A nanobody against a DUF6898 domain-containing protein

The starting design was a 114-residue nanobody docked against a DUF6898 domain-containing protein from a Rhodospirillaceae bacterium. The structures, and all gains, losses and neutral effects described here, were estimated by computation rather than measured. Residues are numbered sequentially along each chain, without an antibody numbering scheme.

Target sequence: MAGDEVQLEEVLFEFIPNGRFVKVIAVDPISRVEIAMVGDRAASIDTLERLAIQKLKYVIAKKRDMRRAGTDNLF

Starting nanobody: QVQLVESGGGLVQAEGSLRLSCLVSGDISGPYTLGWYRQAPGKQREFVARILSADYTRYADSVRGRFTISKDNSKKTLYLQMGSLQPEDTAVYYCRLRTFTLYWGQGTQVTVSS

Computed backbone of the complex, before any changes:
């Protein structure tokens, strides 16, 4: 079986500051899956990107696993 | 509809400076990556620098400390300030916008003489 880890090429980011927090939106333009997280505005961009990518990979993998198990009810 | 038009290229002596501009026509909404790539003759196109909507930047190692990427949202313009130019920087420089769609400019030639 190919590895379970999702591989991404280019992830699109949007950072929306709100006081001491920042909303981080990450999108995989190929699968069109989007996630959001709230981060500390003082955190480094590398940290924010890494955490957002981790969440994005998790969500993509979850959707893939649901389709393989036949629990994704699409017509 | 988005179009990218580069300008500011030319011939410059080694150790010189040059500022590239990329005019973005059309509106950008949502997440995006805006940046510069370059391609020397016979080589693959390579990443130079990119900037995100919140002005976060990243650079290729070969240009870090010498080039500065910036943007002016009111003028819809992306800039690349190139300093300490070397003959190895000679290439066609392309503006690139990635949304759900990938857009490229036509390129602008930069030639650095020794």
């Amino acid at each position: 079986m190919a590895g379970d880890e999702v591989q991404l090429e280019e992830v699109l980011f949007e950072f929306i500051p709100n006081g001491r927090f920042v909303k981080v939106i990450a999108v995989d333009p190929i699968s069109r899956v989007e996630i959001a997280m709230v981060g500390d505005r003082a955190a480094s961009i590398d940290t924010l990107e890494r955490l957002a990518i981790q969440k994005l990979k998790y969500v993509i993998a979850k959707k893939r696993d649901m389709r393989r198990a036949g629990t994704d009810n699409l017509f | 509809q988005v179009q990218l038009v580069e300008s500011g290229g030319g011939l410059v002596q080694a150790e010189g400076s040059l500022r590239l501009s990329c005019l973005v026509s059309g509106d950008i909404s949502g997440p995006y990556t805006l940046g510069w790539y370059r391609q020397a003759p016979g080589k693959q196109r390579e990443f130079v620098a990119r900037i995100l909507s919140a002005d976060y930047t990243r650079y290729a190692d070969s240009v870090r400390g010498r080039f500065t990427i910036s943007k002016d949202n009111s003028k819809k313009t992306l800039y690349l300030q190139m300093g300490s130019l070397q003959p190895e920087d000679t290439a066609v420089y392309y503006c690139r916008l990635r949304t759900f769609t990938l857009y490229w400019g036509q390129g602008t030639q930069v030639t650095v003489s020794s």

In CDR1, the binder's P31 lay on the target strand at L12, F13 and E14. In CDR2, L52, A54 and Y56 gathered around target F15, and Y56 also reached I45 on a helix. Binder R50 formed a salt bridge with that helix at E49, and R58 with both D46 and E49. In CDR3, R96 paired with target E10, R98 rested on E10, L12 and P29, and F100 covered V27, P29 and R32.

Each mutant was compared with its parent, the best design up to that point. All replacements are in the binder.

Mutant 1. S53→D + T99→S changed a CDR2 serine that grazed target F13, E14 and F15, and a CDR3 threonine that grazed L12 and P29. The pair was predicted to be deleterious. No reliable binding pose emerged. An aspartate beside target E14 may have been repelled, although its effect could not be separated from that of T99→S.

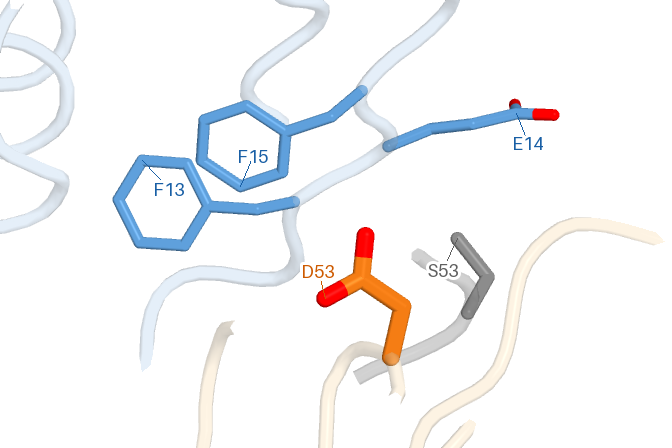
S53→D laid onto the parent's pose near target F13, E14 and F15, with the old side chain gray, the new one orange and target residues blue. The close-ups each come from a single predicted structure, whose polar contacts are dashed; the text goes by what most predictions agree on, which may be fewer bonds.

Mutant 2. F100→Y added a hydroxyl to the CDR3 ring covering target V27, P29 and R32. This was predicted to be neutral, and the parent was retained. Tyrosine covered the same residues, suggesting that the ring supplied the contact and the hydroxyl added little.

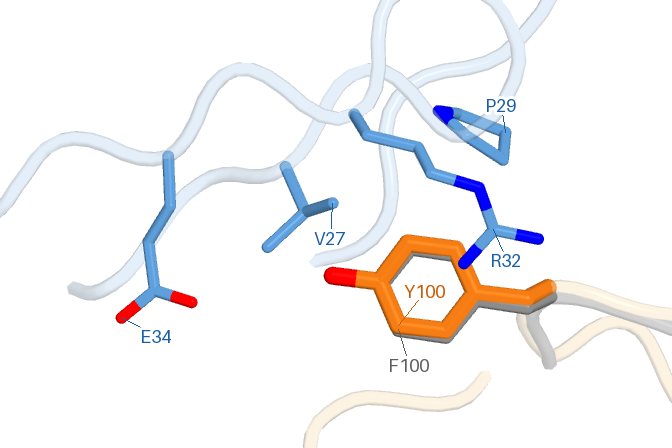
F100→Y with target V27, P29, R32 and E34.

Mutant 3. R96→K + F100→G replaced the arginine paired with target E10 and the ring over V27, P29 and R32. The result was a large predicted loss, with no dependable pose. Lysine kept the charge but has shorter reach and fewer hydrogen-bond donors, while glycine left no side chain to pack. Either or both could have been responsible.

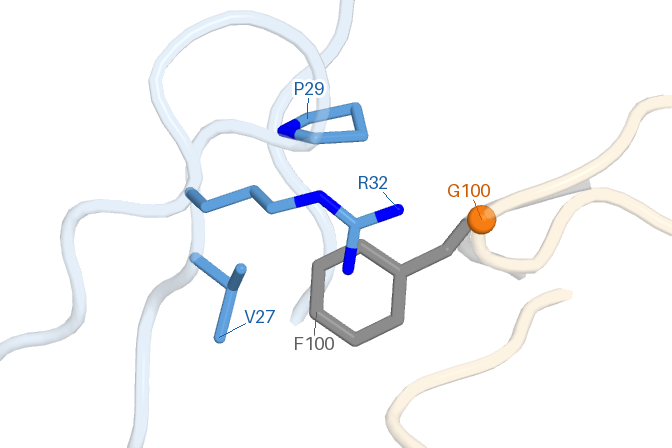
F100→G superimposed on the parent's pose, with target V27, P29 and R32.

Mutant 4. R96→L put a branched hydrocarbon in place of the arginine that bridged to target E10. It was expected to reduce affinity. The binder could not be placed with confidence, plausibly because leucine offered the glutamate neither charge nor hydrogen bonds.

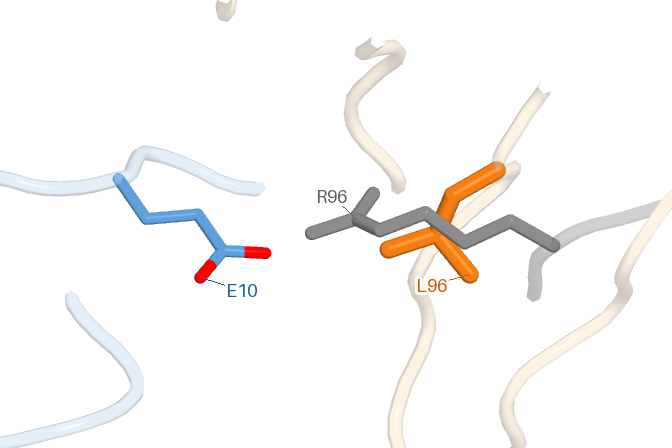
R96→L beside target E10.

Mutant 5. R96→F exchanged the same partner of target E10 for an aromatic ring. It was predicted to be strongly deleterious, and the pose was uncertain. Beyond removing the charge, a rigid ring may have fitted this space less well than leucine.

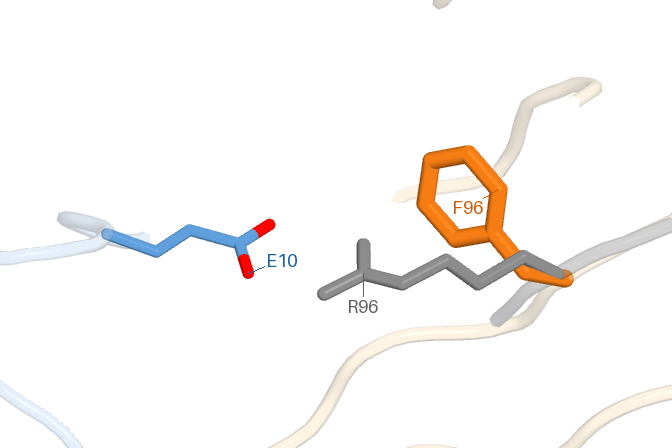
R96→F overlaid on the parent's pose, with target E10.

Mutant 6. R58→N shortened and neutralized the CDR2 residue that bridged to target D46 and E49. This brought a predicted loss and no well-defined pose. Asparagine is polar, but probably could not stand in for a long cation reaching both acids on the helix.

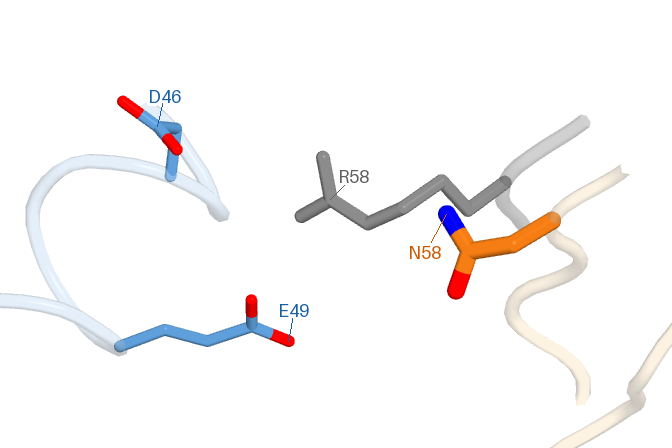
R58→N with target D46 and E49.

Mutant 7. R96→Y placed a hydroxyl-bearing ring where arginine paired with target E10. It was expected to reduce affinity sharply, and no convincing pose was found. A possible hydrogen-bond donor apparently did not make up for the missing charge and the ring's bulk. The starting design remained the parent.

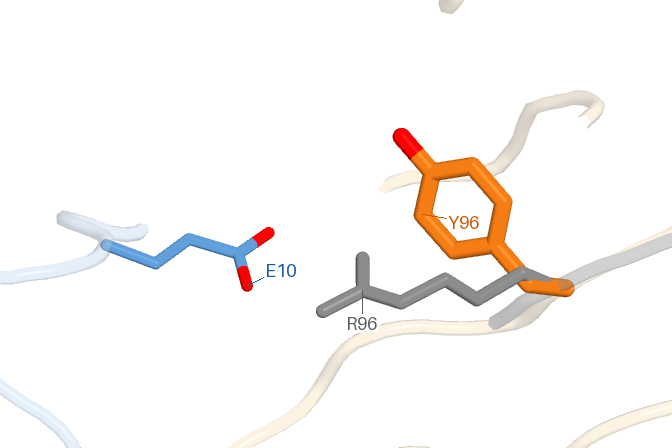
R96→Y laid onto the parent's pose, with target E10.

Mutant 8. A54→S added a hydroxyl to the small CDR2 residue resting on target F15. It was predicted to be beneficial and was carried forward. Serine itself only brushed F15, but binder R98 gained a salt bridge with target E10. The local contacts did not explain the gain, which may have come from a small shift in how the binder sat.

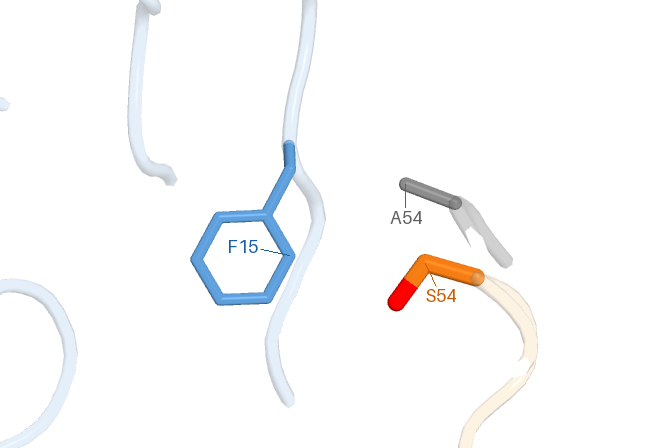
A54→S next to target F15.

Mutant 9. S53→K + T101→G changed a serine that now grazed only target F13 and a CDR3 threonine with no persistent target contact. The pair gave a predicted gain and became the parent. K53 lay along target E14 and formed a salt bridge with it, while G101 made no lasting contact. Binder L52 and S54 gained packing on F15, and S54 hydrogen-bonded to its backbone. Charge pairing with E14 was the likeliest reason, consistent with the aspartate in mutant 1, but neither replacement was tested alone.

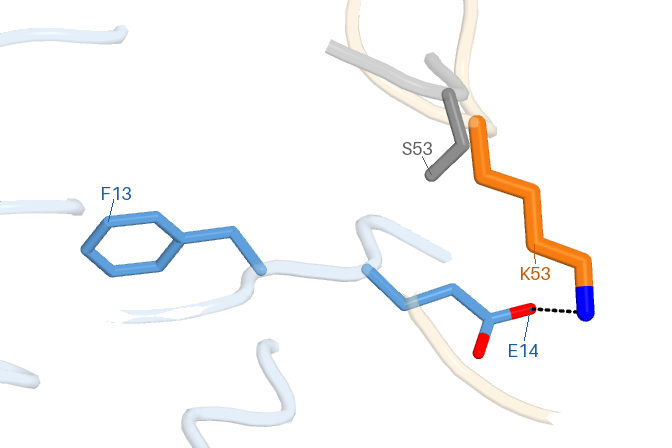
S53→K with target F13 and E14.

Mutant 10. Y56→R + T99→Y replaced the ring on target F15 and I45 and the threonine at the edge of L12 and P29. The combination was predicted to be strongly deleterious. R56 kept I45 and formed salt bridges with D46 and E49, but left F15, and binder S54 lost its backbone hydrogen bond. Y99 still only skimmed L12 and P29. The new salt bridges may have been poor compensation for a looser hold on F15, though the bulkier Y99 could also have contributed.

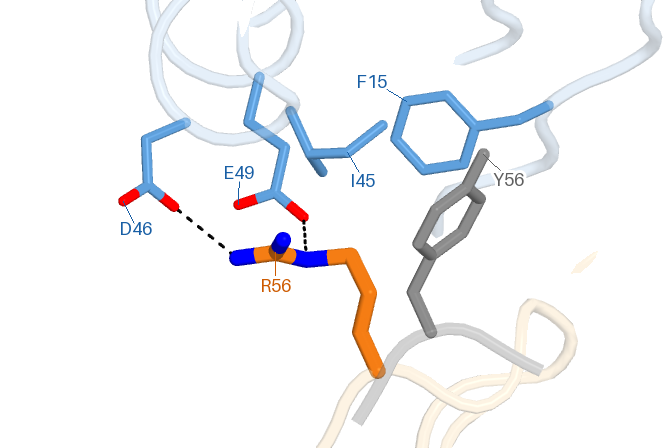
Y56→R with target F15, I45, D46 and E49.

Mutant 11. L52→N + Y56→H changed two CDR2 residues that lay on target F15, the tyrosine also contacting I45. Together they were expected to enhance affinity, and both were kept. H56 preserved the packing on F15 and I45, whereas N52 merely brushed F13. Binder P31 gained packing on target F13, and binder R50 lost its salt bridge with E49. Smaller side chains may have let the binder settle better against the strand, but the gain could not be assigned to either one.

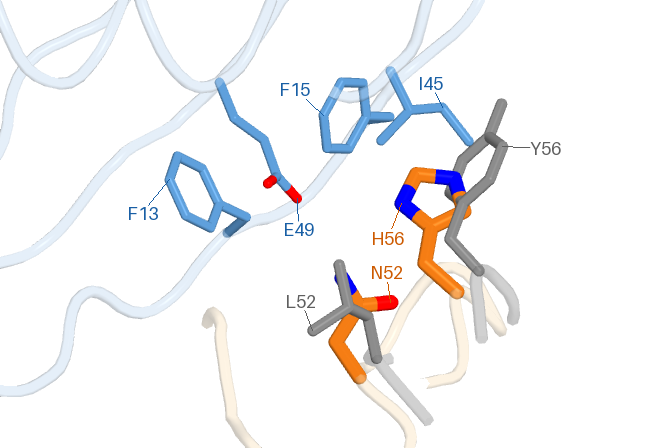
L52→N + Y56→H with target F13, F15, I45 and E49.

Mutant 12. T33→N changed a CDR1 residue in marginal contact with target E10 and L12. It was predicted to be beneficial, and this mutant became the parent. N33 hydrogen-bonded to E10 and packed against L12. The amide's extra reach probably turned a glancing contact into a useful one, giving E10 another partner alongside binder R96 and R98.

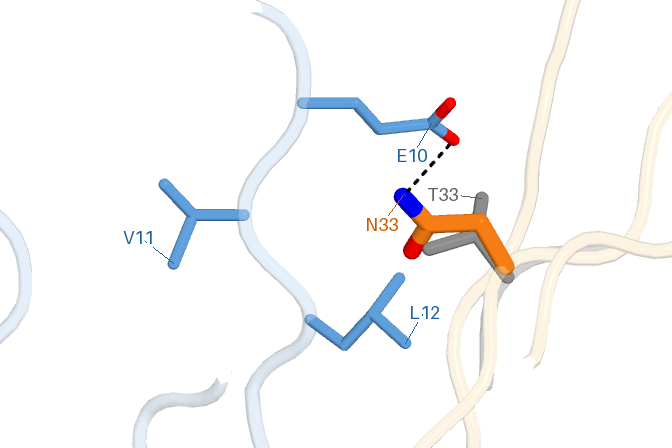
T33→N with target E10, V11 and L12.

Mutant 13. S54→N + R98→S replaced the serine that packed on target F15 and bonded to its backbone, and the arginine that lay across E10, L12 and P29 while bridging to E10. A large predicted loss followed. N54 kept both interactions with F15. S98 made only a hydrogen bond to E10, and binder F100 lost its packing on P29. The contacts pointed toward the shortened side chain at 98, although S54→N was not cleared by a separate test.

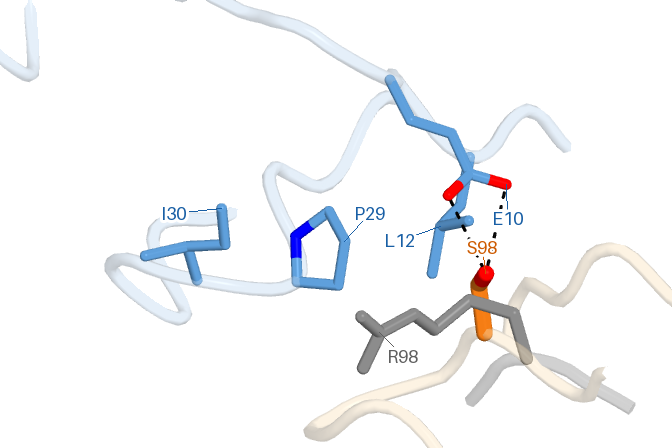
R98→S with target E10, L12, P29 and I30.

Mutant 14. R98→K substituted another cation for the arginine spanning target E10, L12 and P29. The predicted effect was neutral, so R98 stayed. Lysine packed on E10 and P29, without the L12 contact or the salt bridge. That bridge therefore seemed dispensable, provided a long, positive side chain occupied the site.

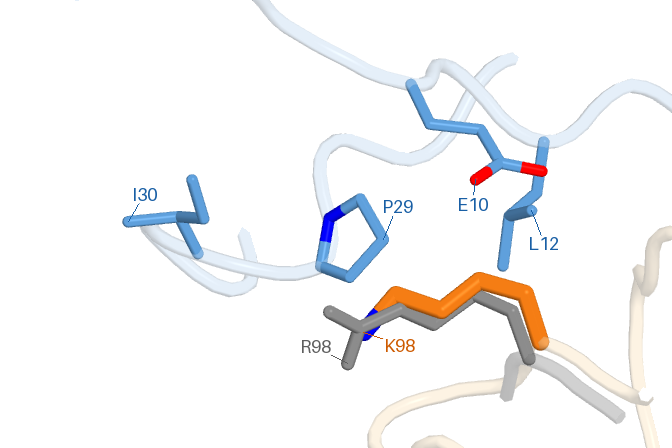
R98→K with target E10, L12, P29 and I30.

Mutant 15. R58→K + R98→T changed the arginine paired with target D46 and E49 and the one lying over E10, L12 and P29. This was expected to reduce affinity. K58 held no stable contact despite its charge, perhaps because arginine's longer, forked end was needed to reach both acids. T98 hydrogen-bonded to E10 and packed on E10 and L12, but missed P29. Both changes may have contributed.

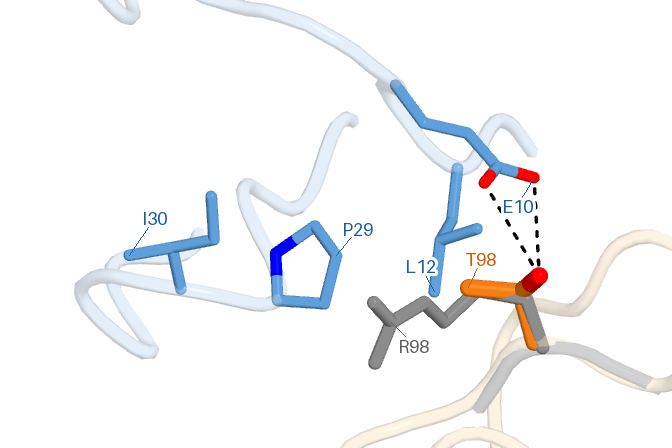
R98→T with target E10, L12, P29 and I30.

Mutant 16. H56→S removed the ring lying on target F15 and I45. It was predicted to be deleterious, and H56 was retained. Serine only grazed I45 and E49. Binder N33 gained a hydrogen bond to the backbone of target V11, but this apparently did not offset the lost packing.

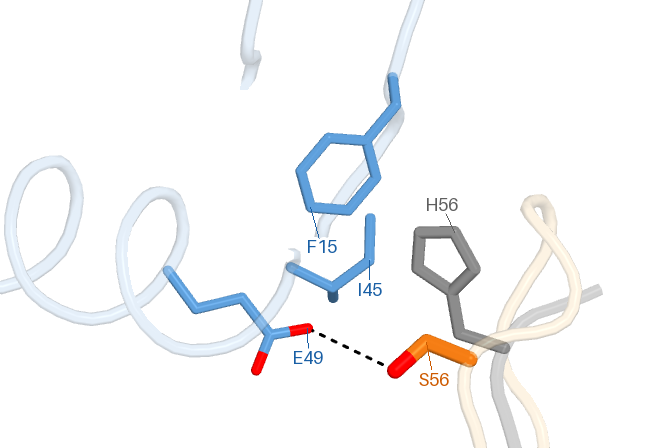
H56→S with target F15, I45 and E49.

The best design overall was mutant 12, carrying T33→N + L52→N + S53→K + A54→S + Y56→H + T101→G. It showed a large predicted gain over the start, with a confidently modelled interface.

Final nanobody: QVQLVESGGGLVQAEGSLRLSCLVSGDISGPYNLGWYRQAPGKQREFVARINKSDHTRYADSVRGRFTISKDNSKKTLYLQMGSLQPEDTAVYYCRLRTFGLYWGQGTQVTVSS

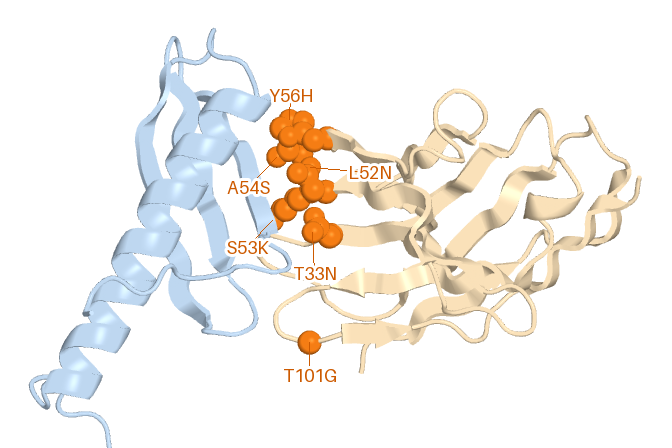
The final complex, with the target pale blue, the binder pale orange and side chains that differ from the start as orange spheres.

The predictions favored a binder that met this target's acids with well-placed positive or hydrogen-bonding side chains while covering the hydrophobic residues between them. At target E10, they favored arginine at binder position 96, asparagine at 33 and a long cation at 98 that also reached P29. They favored arginine at 58 for target D46 and E49 and, on evidence from paired replacements, lysine at 53 for E14. Around target F15, the preferred arrangement was serine at 54, bonded to the backbone, and a ring at 56 that also covered I45. Phenylalanine and tyrosine served about equally at 100, over target V27, P29 and R32. Binder P31 packed against target L12, F13, E14 and V27 in the final model, but was never varied.

The predictions argued most directly against hydrophobic or aromatic residues at 96, asparagine at 58 and serine at 56. Paired replacements also cautioned against an acid at 53, lysine at 58, short side chains at 98, glycine at 100, and giving up the ring at 56 for extra salt bridges.